The target is a DUF4348 domain-containing protein from Bacteroidota.

Target sequence: MKYLPLFISLLLLSLVSCHSSKKSINKKSNIEDFESFYTKFHKDESFQMSRIKFPLQGKMVDESGDTKWSKQNWLMMKVKIYDIDKKKYKVEYKKSKSTFYQKFWIEGSGFGAEYRFELLNNKWYLVYALDQNL

Starting minibinder: QRLSYKERALQLVRDVVELENGGPEGAMTDAESAEVMAQIEKMTPDELRRLTHAAQQKLMARKN

In silico complex, binder last:
Amino acid sequence: MKYLPLFISLLLLSLVSCHSSKKSINKKSNIEDFESFYTKFHKDESFQMSRIKFPLQGKMVDESGDTKWSKQNWLMMKVKIYDIDKKKYKVEYKKSKSTFYQKFWIEGSGFGAEYRFELLNNKWYLVYALDQNL
Amino acid sequence: QRLSYKERALQLVRDVVELENGGPEGAMTDAESAEVMAQIEKMTPDELRRLTHAAQQKLMARKN
């Protein structure tokens, strides 16, 4: 019991120290790899939420109108564009050094979705989502 | 031929049921489809959005 406050203080100091040291070491050369980010984004719900730039640009569109995205109404993305069944869906994606665009839809339906990712401060974020169910 | 949103939701449910039941012999009957459509007609926009999202996630994933 008497060592617990000291131990907690040391842990807090080491966390701050590690945080600062990592920033210093990883200044320019630590650009997050997109494919590693993209895989984790689709598997880890808390990670996905941490990598969505709220307020999120774009909207949900359905017969009741347009709805802006919020943390409360976000519906988790779980399927990578590479893993979509191309027998049933049309897919497009395009990657650059700092952006990744993806779109999928069902021909002849009002269903489709578009997403854009951007590299911001060496980390990837979802910055745009359009979800259509018309 | 363009389906309404609720008609598309029904088709998504039909497709998921067929997928989960292993093919055409497990497809929904017309009577079952009418019952599901009656439930879809009662849904709020939020319920319908969650249903269609869940169905799409199941259907869009590669199964080979």

All structures and outcomes here are computational predictions about the binding interface, not measurements.

## Round 1: His53 to Ile

For the His53 to Ile variant, predicted binding weakens, so the starting design remains the current lead. In the binder's third helix, His53 rests against target Leu75 and hydrogen-bonds to the backbone of target Met76. Ile keeps the packing but cannot make that bond. The binder shifts, and new hydrogen bonds elsewhere apparently don't compensate.

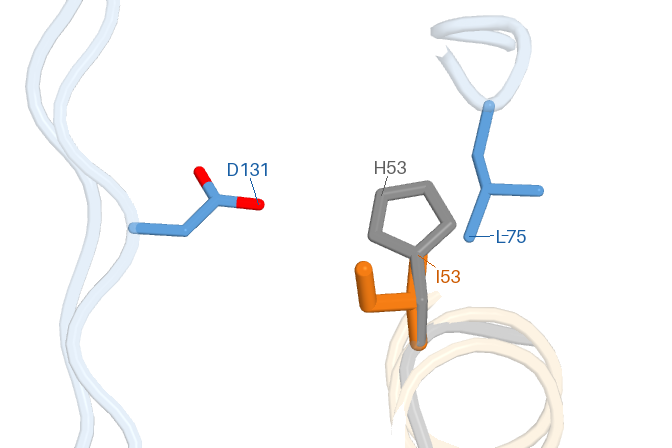
His53 to Ile, old binder overlaid on the new pose, with the old side chain gray, the new one orange and target Leu75 and Asp131 blue. In every panel, a dashed line is a polar contact in that particular model; the description keeps to bonds found in a majority of the models.

## Round 2: Met60 to Val

I'd call Met60 to Val a predicted loss for binding. Near the end of helix 3, the binder's Met60 nestles among target Val79, Ile84, Tyr89 and Phe104. The shorter Val misses Ile84 and Phe104, probably underfilling this hydrophobic patch. Binder Gln56 also loses its hydrogen bond to target Tyr89.

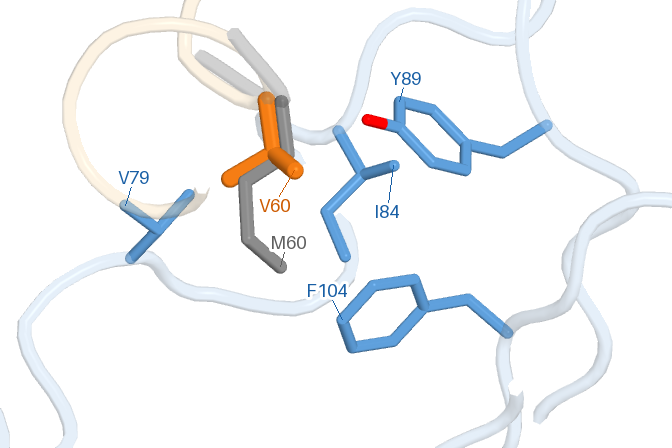
Met60 to Val, with target Val79, Ile84, Tyr89 and Phe104.

## Round 3: Arg8 to Val

Changing Arg8 to Val lowers the binder's predicted affinity. Arg8, in helix 1, hydrogen-bonds to the backbone of target Leu134. The variant can't be placed reliably on the target, so there are no new contacts to explain the drop.

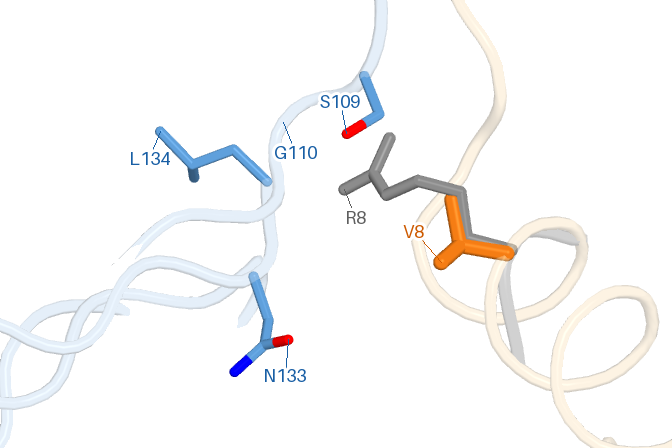
Arg8 to Val, overlaid on the earlier pose, with target Ser109, Gly110, Asn133 and Leu134.

## Round 4: Met60 to Ile

Modeling suggests that with Met60 to Ile, the binder retains its affinity. Unlike Val, Ile still reaches target Ile84 and Phe104. Both variants lose binder Gln56's bond to target Tyr89, so hydrophobic coverage may be what separates them, though Ile also brings a shifted pose with new packing near the target's N-terminus. The current lead keeps Met.

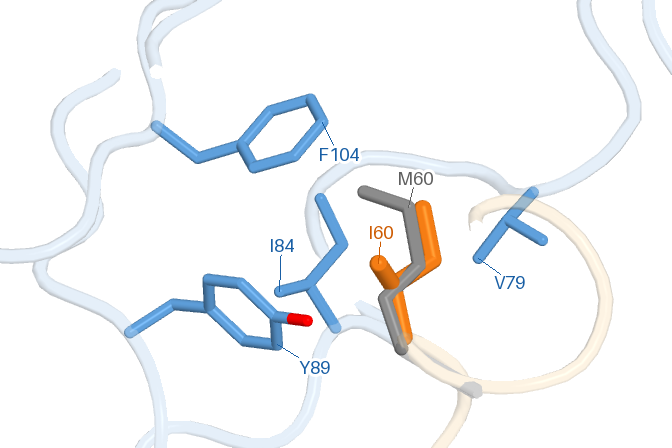
Met60 to Ile, old binder overlaid on the new pose, with target Val79, Ile84, Tyr89 and Phe104.

## Round 5: Gln56 to His

My note on Gln56 to His: predicted to be a far better binder. In helix 3, Gln56 hydrogen-bonds to target Tyr89 and leans on target Phe111. His does both and also packs against Tyr89, suggesting that a flat, polar ring suits these aromatic neighbors. Binder Leu59 gains contact with target Lys88 and Tyr89, although binder Arg49 loses its salt bridge to target Asp62. His56 is carried forward.

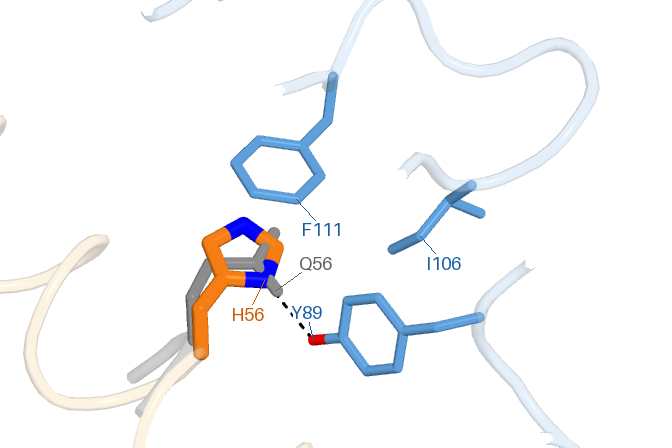
Gln56 to His, with target Tyr89, Ile106 and Phe111.

## Round 6: His53 to Glu

Carrying His53 to Glu, the binder is expected to bind far more weakly than the current lead. Glu still touches target Leu75, but gives up the bond to target Met76 and puts a negative charge near target Asp131. Repulsion probably compounds the loss, and in the shifted pose binder His56 stops packing against target Tyr89.

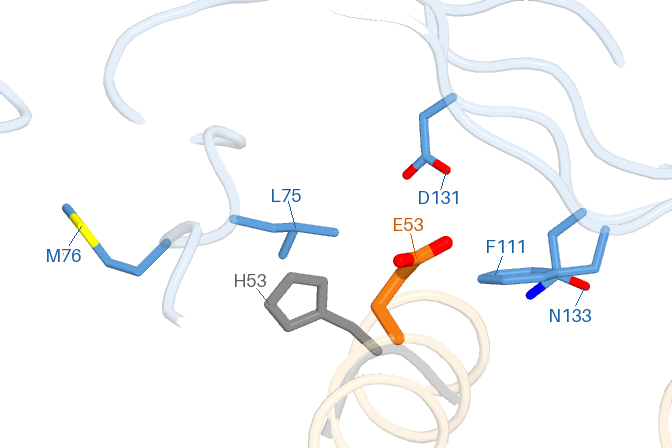
His53 to Glu, with target Leu75, Met76, Phe111, Asp131 and Asn133.

## Round 7: His53 to Ala

For the His53 to Ala variant, computed binding strength shrinks. A methyl group only grazes target Leu75 and cannot hydrogen-bond to target Met76. Binder Gln57 picks up a bond to that backbone, but seemingly can't replace the ring's contribution.

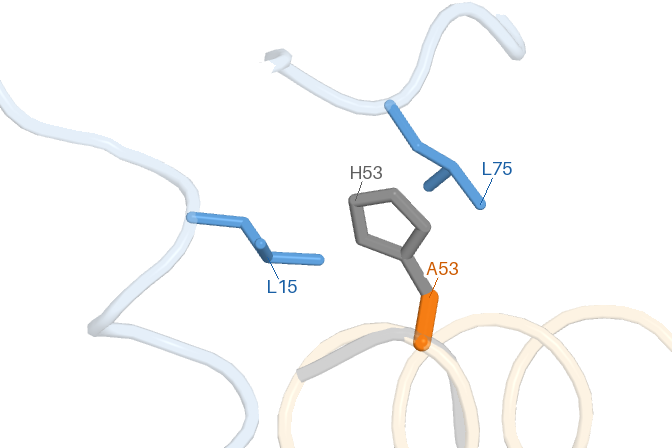
His53 to Ala, old binder overlaid on the new pose, with target Leu15 and Leu75.

## Round 8: Arg49 to His

I'd call Arg49 to His a predicted win. In the current lead, this helix 3 arginine lies against target Met60, Asn73 and Leu75 and bonds to the Asn73 backbone. His keeps the target Met60 contact while packing against and hydrogen-bonding to target Asp62. The pose shifts, and binder Tyr5 and Arg8 gain bonds to target Asn133, so the compact ring may help helix 1 settle. His49 joins the current lead.

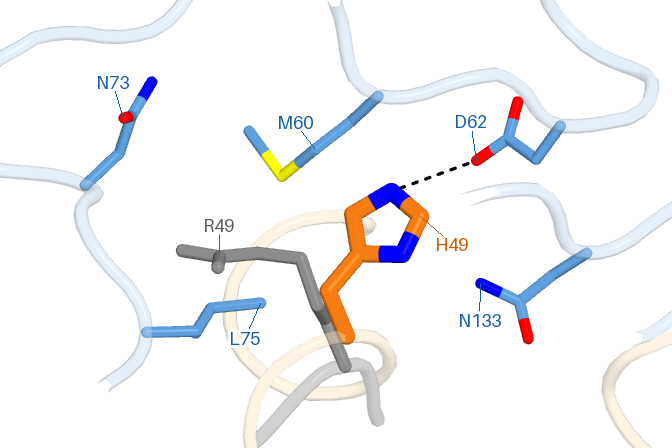
Arg49 to His, with target Met60, Asp62, Asn73, Leu75 and Asn133.

## Round 9: Arg62 to Lys

Changing Arg62 to Lys leaves predicted affinity about the same. In the binder's tail, Arg62 bonds to the backbones of target Tyr82 and Asp83 but sits near the like-charged target Lys86. Lys makes no lasting contact. Lost bonds and relieved repulsion may offset each other, and the current lead stands.

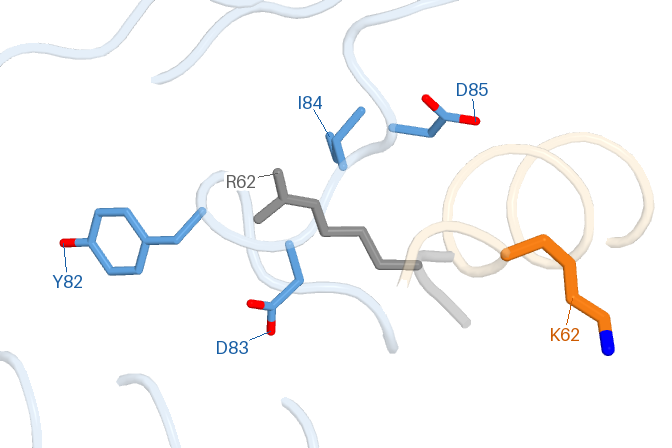
Arg62 to Lys, with target Tyr82, Asp83, Ile84 and Asp85.

## Round 10: Arg8 to Lys, His49 to Phe, His53 to Phe

Modeling suggests that with Arg8 to Lys, His49 to Phe and His53 to Phe together, the binder loses affinity. Lys8 merely brushes target Ser109 and Leu134, where Arg made backbone hydrogen bonds. The phenylalanines pack more widely but cannot make the histidines' bonds to target Asp62 and Met76. Lost polar contacts are a plausible cause, but no single change can be blamed.

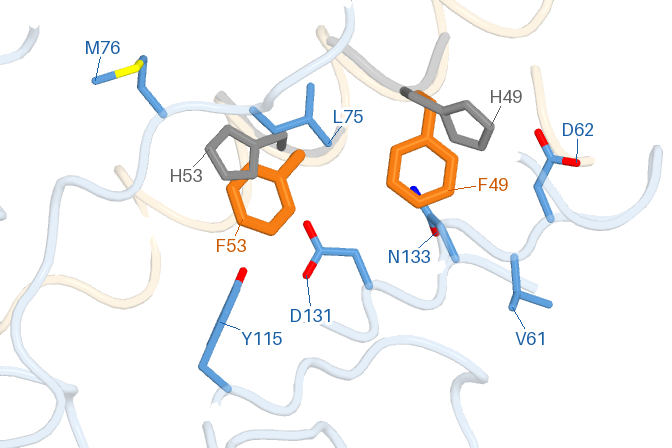
His49 to Phe and His53 to Phe, with target Val61, Asp62, Leu75, Met76, Tyr115, Asp131 and Asn133.

## Round 11: His53 to Tyr

My note on His53 to Tyr: expected to be a worse binder. Tyr keeps the bond to target Met76, adds one to the backbone of target Leu75 and packs more broadly, so local contacts don't explain the loss. Its bulk may be the problem, since the binder shifts and its Tyr5 and Arg8 lose their bonds to target Asn133.

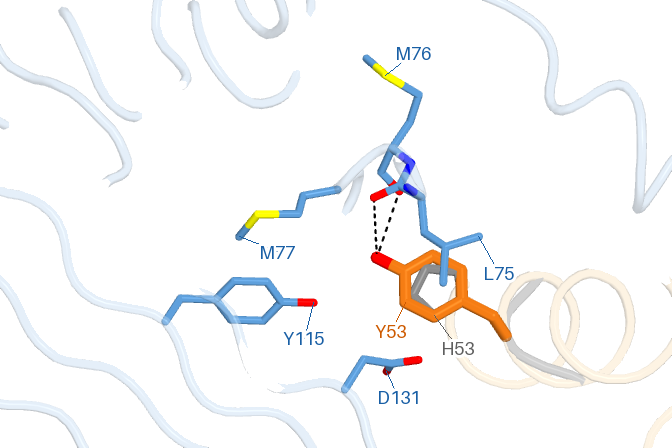
His53 to Tyr, old binder overlaid on the new pose, with target Leu75, Met76, Met77, Tyr115 and Asp131.

## Round 12: Arg8 to Phe

Carrying Arg8 to Phe, the binder roughly matches the current lead in predicted binding. Hydrogen bonds to the backbones of target Ser109, Asn133 and Leu134 give way to packing against target Ile106, Ser109 and Phe111. It looks like an even trade, and Arg8 stays.

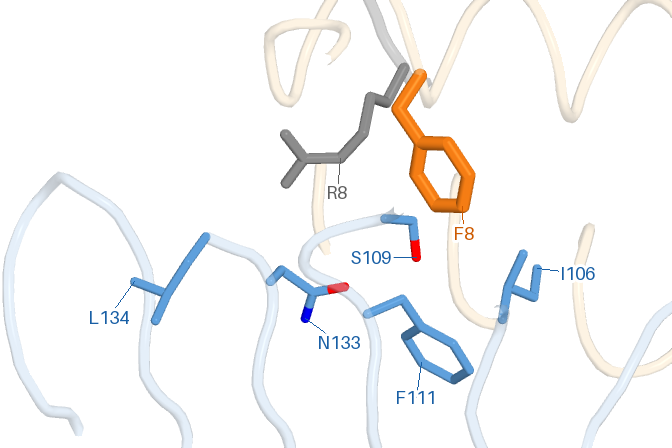
Arg8 to Phe, with target Ile106, Ser109, Phe111, Asn133 and Leu134.

## Round 13: Pro45 to Ser, Ala61 to Pro, Arg62 to Lys

For the variant combining Pro45 to Ser, Ala61 to Pro and Arg62 to Lys, predicted binding strength grows. At the start of helix 3, Ser45 hydrogen-bonds to target Asp62, where Pro had no stable contact. In the tail, Pro61 sits against target Val79, which Ala only skimmed. Lys62, unlike in round 9, keeps Arg's hydrogen bonds and also touches target Asp85.

The pose shifts too, and the credit can't be divided, though Lys62 alone was neutral. All three changes enter the current lead.

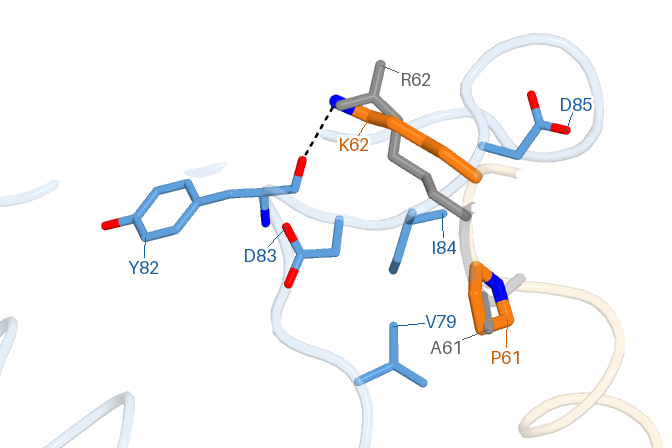
Arg62 to Lys and Ala61 to Pro, with target Val79, Tyr82, Asp83, Ile84 and Asp85.

## Round 14: His53 to Ile

I'd call His53 to Ile a large predicted loss in this background. As in round 1, Ile keeps target Leu75 but forfeits the bond to target Met76. Here binder Tyr5 and Arg8 also let go of target Asp62 and Ser109, respectively, which may explain the steeper cost.

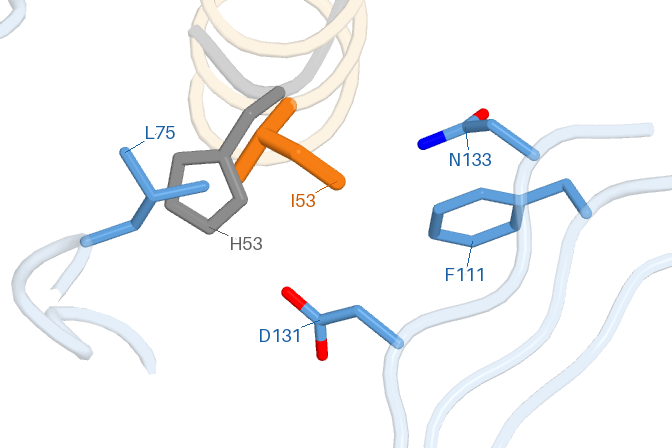
His53 to Ile, old binder overlaid on the new pose, with target Leu75, Phe111, Asp131 and Asn133.

## Round 15: Arg8 to Glu

Changing Arg8 to Glu leaves computed affinity essentially unchanged. Glu still lies against target Ser109, and bonds to the target backbone at Gly110 instead of Ser109 and Leu134. Backbone offers both donors and acceptors, which may be why either charge works. The change isn't kept.

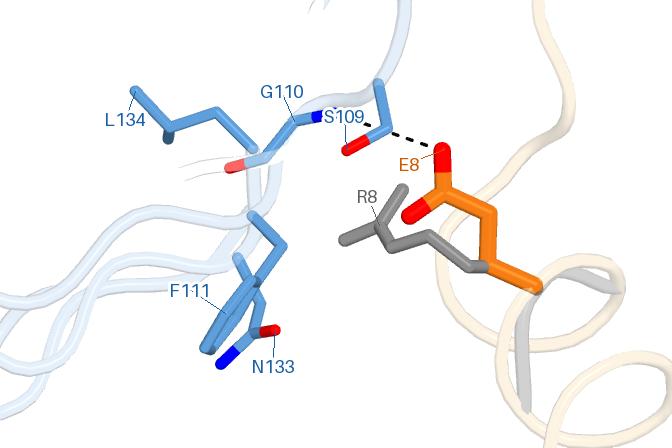
Arg8 to Glu, with target Ser109, Gly110, Phe111, Asn133 and Leu134.

## Round 16: His53 to Phe

Modeling suggests that with His53 to Phe alone, the binder loses affinity. Phe contacts target Leu75 and Asp131 but has no polar ring atom to offer target Met76, and binder Arg8 loses hold of target Ser109. Being aromatic apparently isn't enough here.

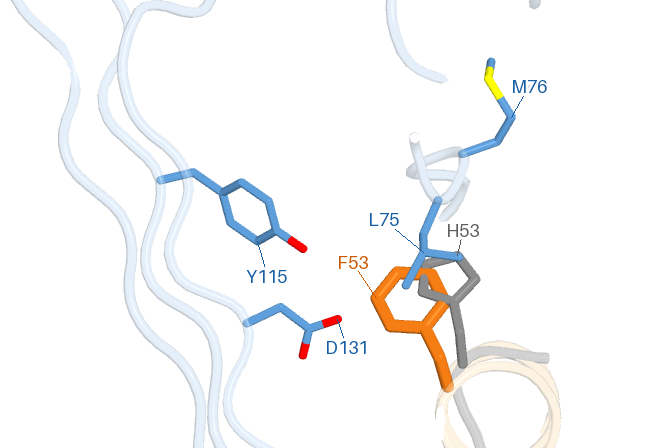
His53 to Phe, with target Leu75, Met76, Tyr115 and Asp131.

## Round 17: Tyr5 to Arg, Met28 to Leu, Lys62 to Arg

My note on Tyr5 to Arg, Met28 to Leu and Lys62 to Arg together: predicted to bind worse. Arg5 keeps Tyr's contacts with target Asp62 and Asn133 and adds a salt bridge to Asp62. Binder loop position 28 has no consistent contact either way. Arg62 keeps its hydrogen bonds but stops packing against target Asp83 and Ile84. That may outweigh the salt bridge, but the cause isn't isolated.

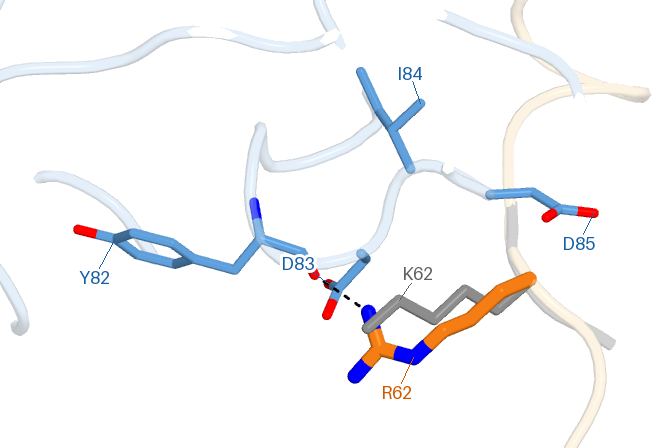
Lys62 to Arg, with target Tyr82, Asp83, Ile84 and Asp85.

## Round 18: Leu59 to Phe

Carrying Leu59 to Phe, the binder is predicted to bind about as well as the current lead. In helix 3, Leu59 hardly reaches target Lys88 and Tyr89, whereas Phe packs against both and adds a backbone hydrogen bond with Lys88. The contacts don't explain why this brings no gain, and Leu stays.

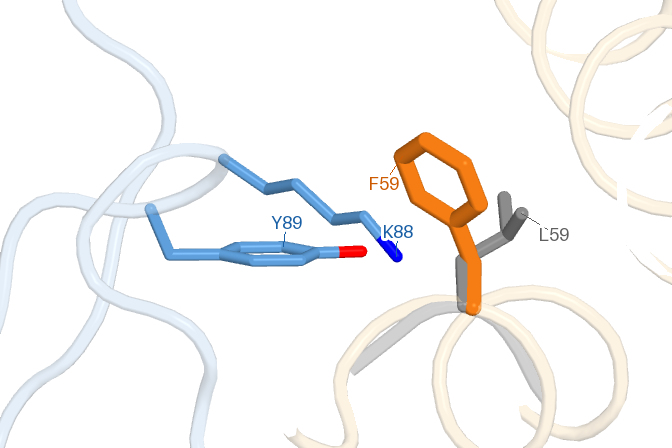
Leu59 to Phe, with target Lys88 and Tyr89.

## Round 19: Tyr5 to Trp, Arg8 to Phe, Thr44 to Ser

For the variant with Tyr5 to Trp, Arg8 to Phe and Thr44 to Ser, predicted binding strength holds about steady. Trp5 keeps Tyr's packing and hydrogen-bonds to target Asn133. Phe8 swaps Arg's hydrogen bonds for contact with target Phe111, while binder loop position 44 makes no regular contact before or after. Gains and losses seem to balance, and none of these changes is kept.

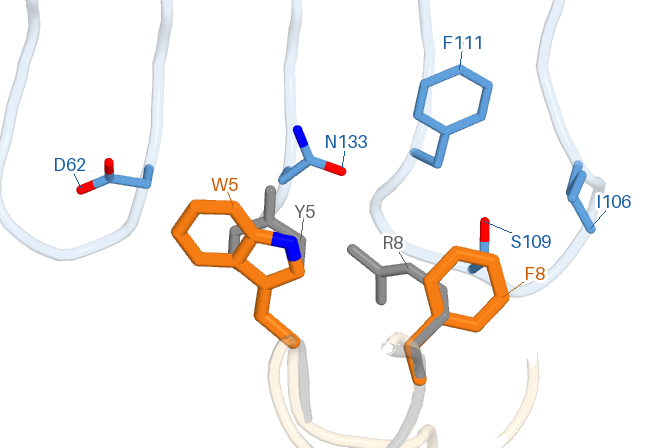
Arg8 to Phe and Tyr5 to Trp, old binder overlaid on the new pose, with target Asp62, Ile106, Ser109, Phe111 and Asn133.

## What this target wants

The best design in the series comes from round 13 and is predicted to bind far better than the start, with a confidently modeled interface. It carries Pro45 to Ser, Arg49 to His, Gln56 to His, Ala61 to Pro and Arg62 to Lys.

Final sequence: QRLSYKERALQLVRDVVELENGGPEGAMTDAESAEVMAQIEKMTSDELHRLTHAAHQKLMPKKN

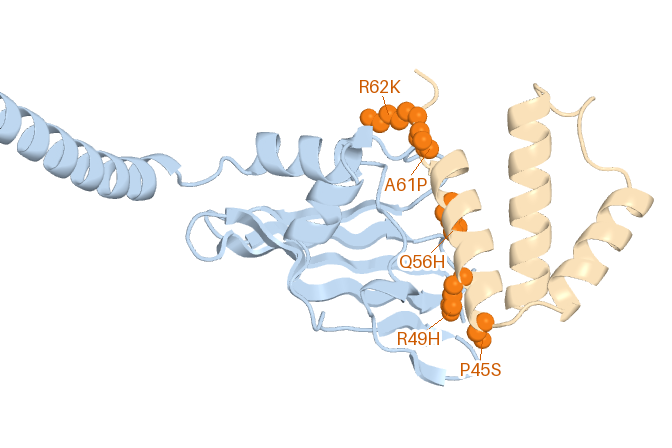
The final complex, with the target pale blue, the binder pale orange and side chains that differ from the start as orange spheres.

The predictions favor an interface carried by helix 3, with compact rings that both pack and hydrogen-bond: binder His49 at target Met60 and Asp62, binder His53 at target Leu75 and Met76, and binder His56 at target Tyr89 and Phe111. Position 53 seems to need both histidine's size and its polarity. Ala, Ile, Phe and Tyr all fare worse, and Glu near target Asp131 is very costly.

At binder position 60, they favor a hydrophobic side chain that reaches target Ile84 and Phe104, meaning Met or Ile rather than Val. Binder Ser45, Pro61 and Lys62 are favored as a set.

Elsewhere the binder has more freedom. Position 8 accepts Arg, Phe or Glu, though Val is best avoided, and position 59 takes Leu or Phe. Extra contacts alone don't reliably improve predicted binding, least of all when they come from replacing His53.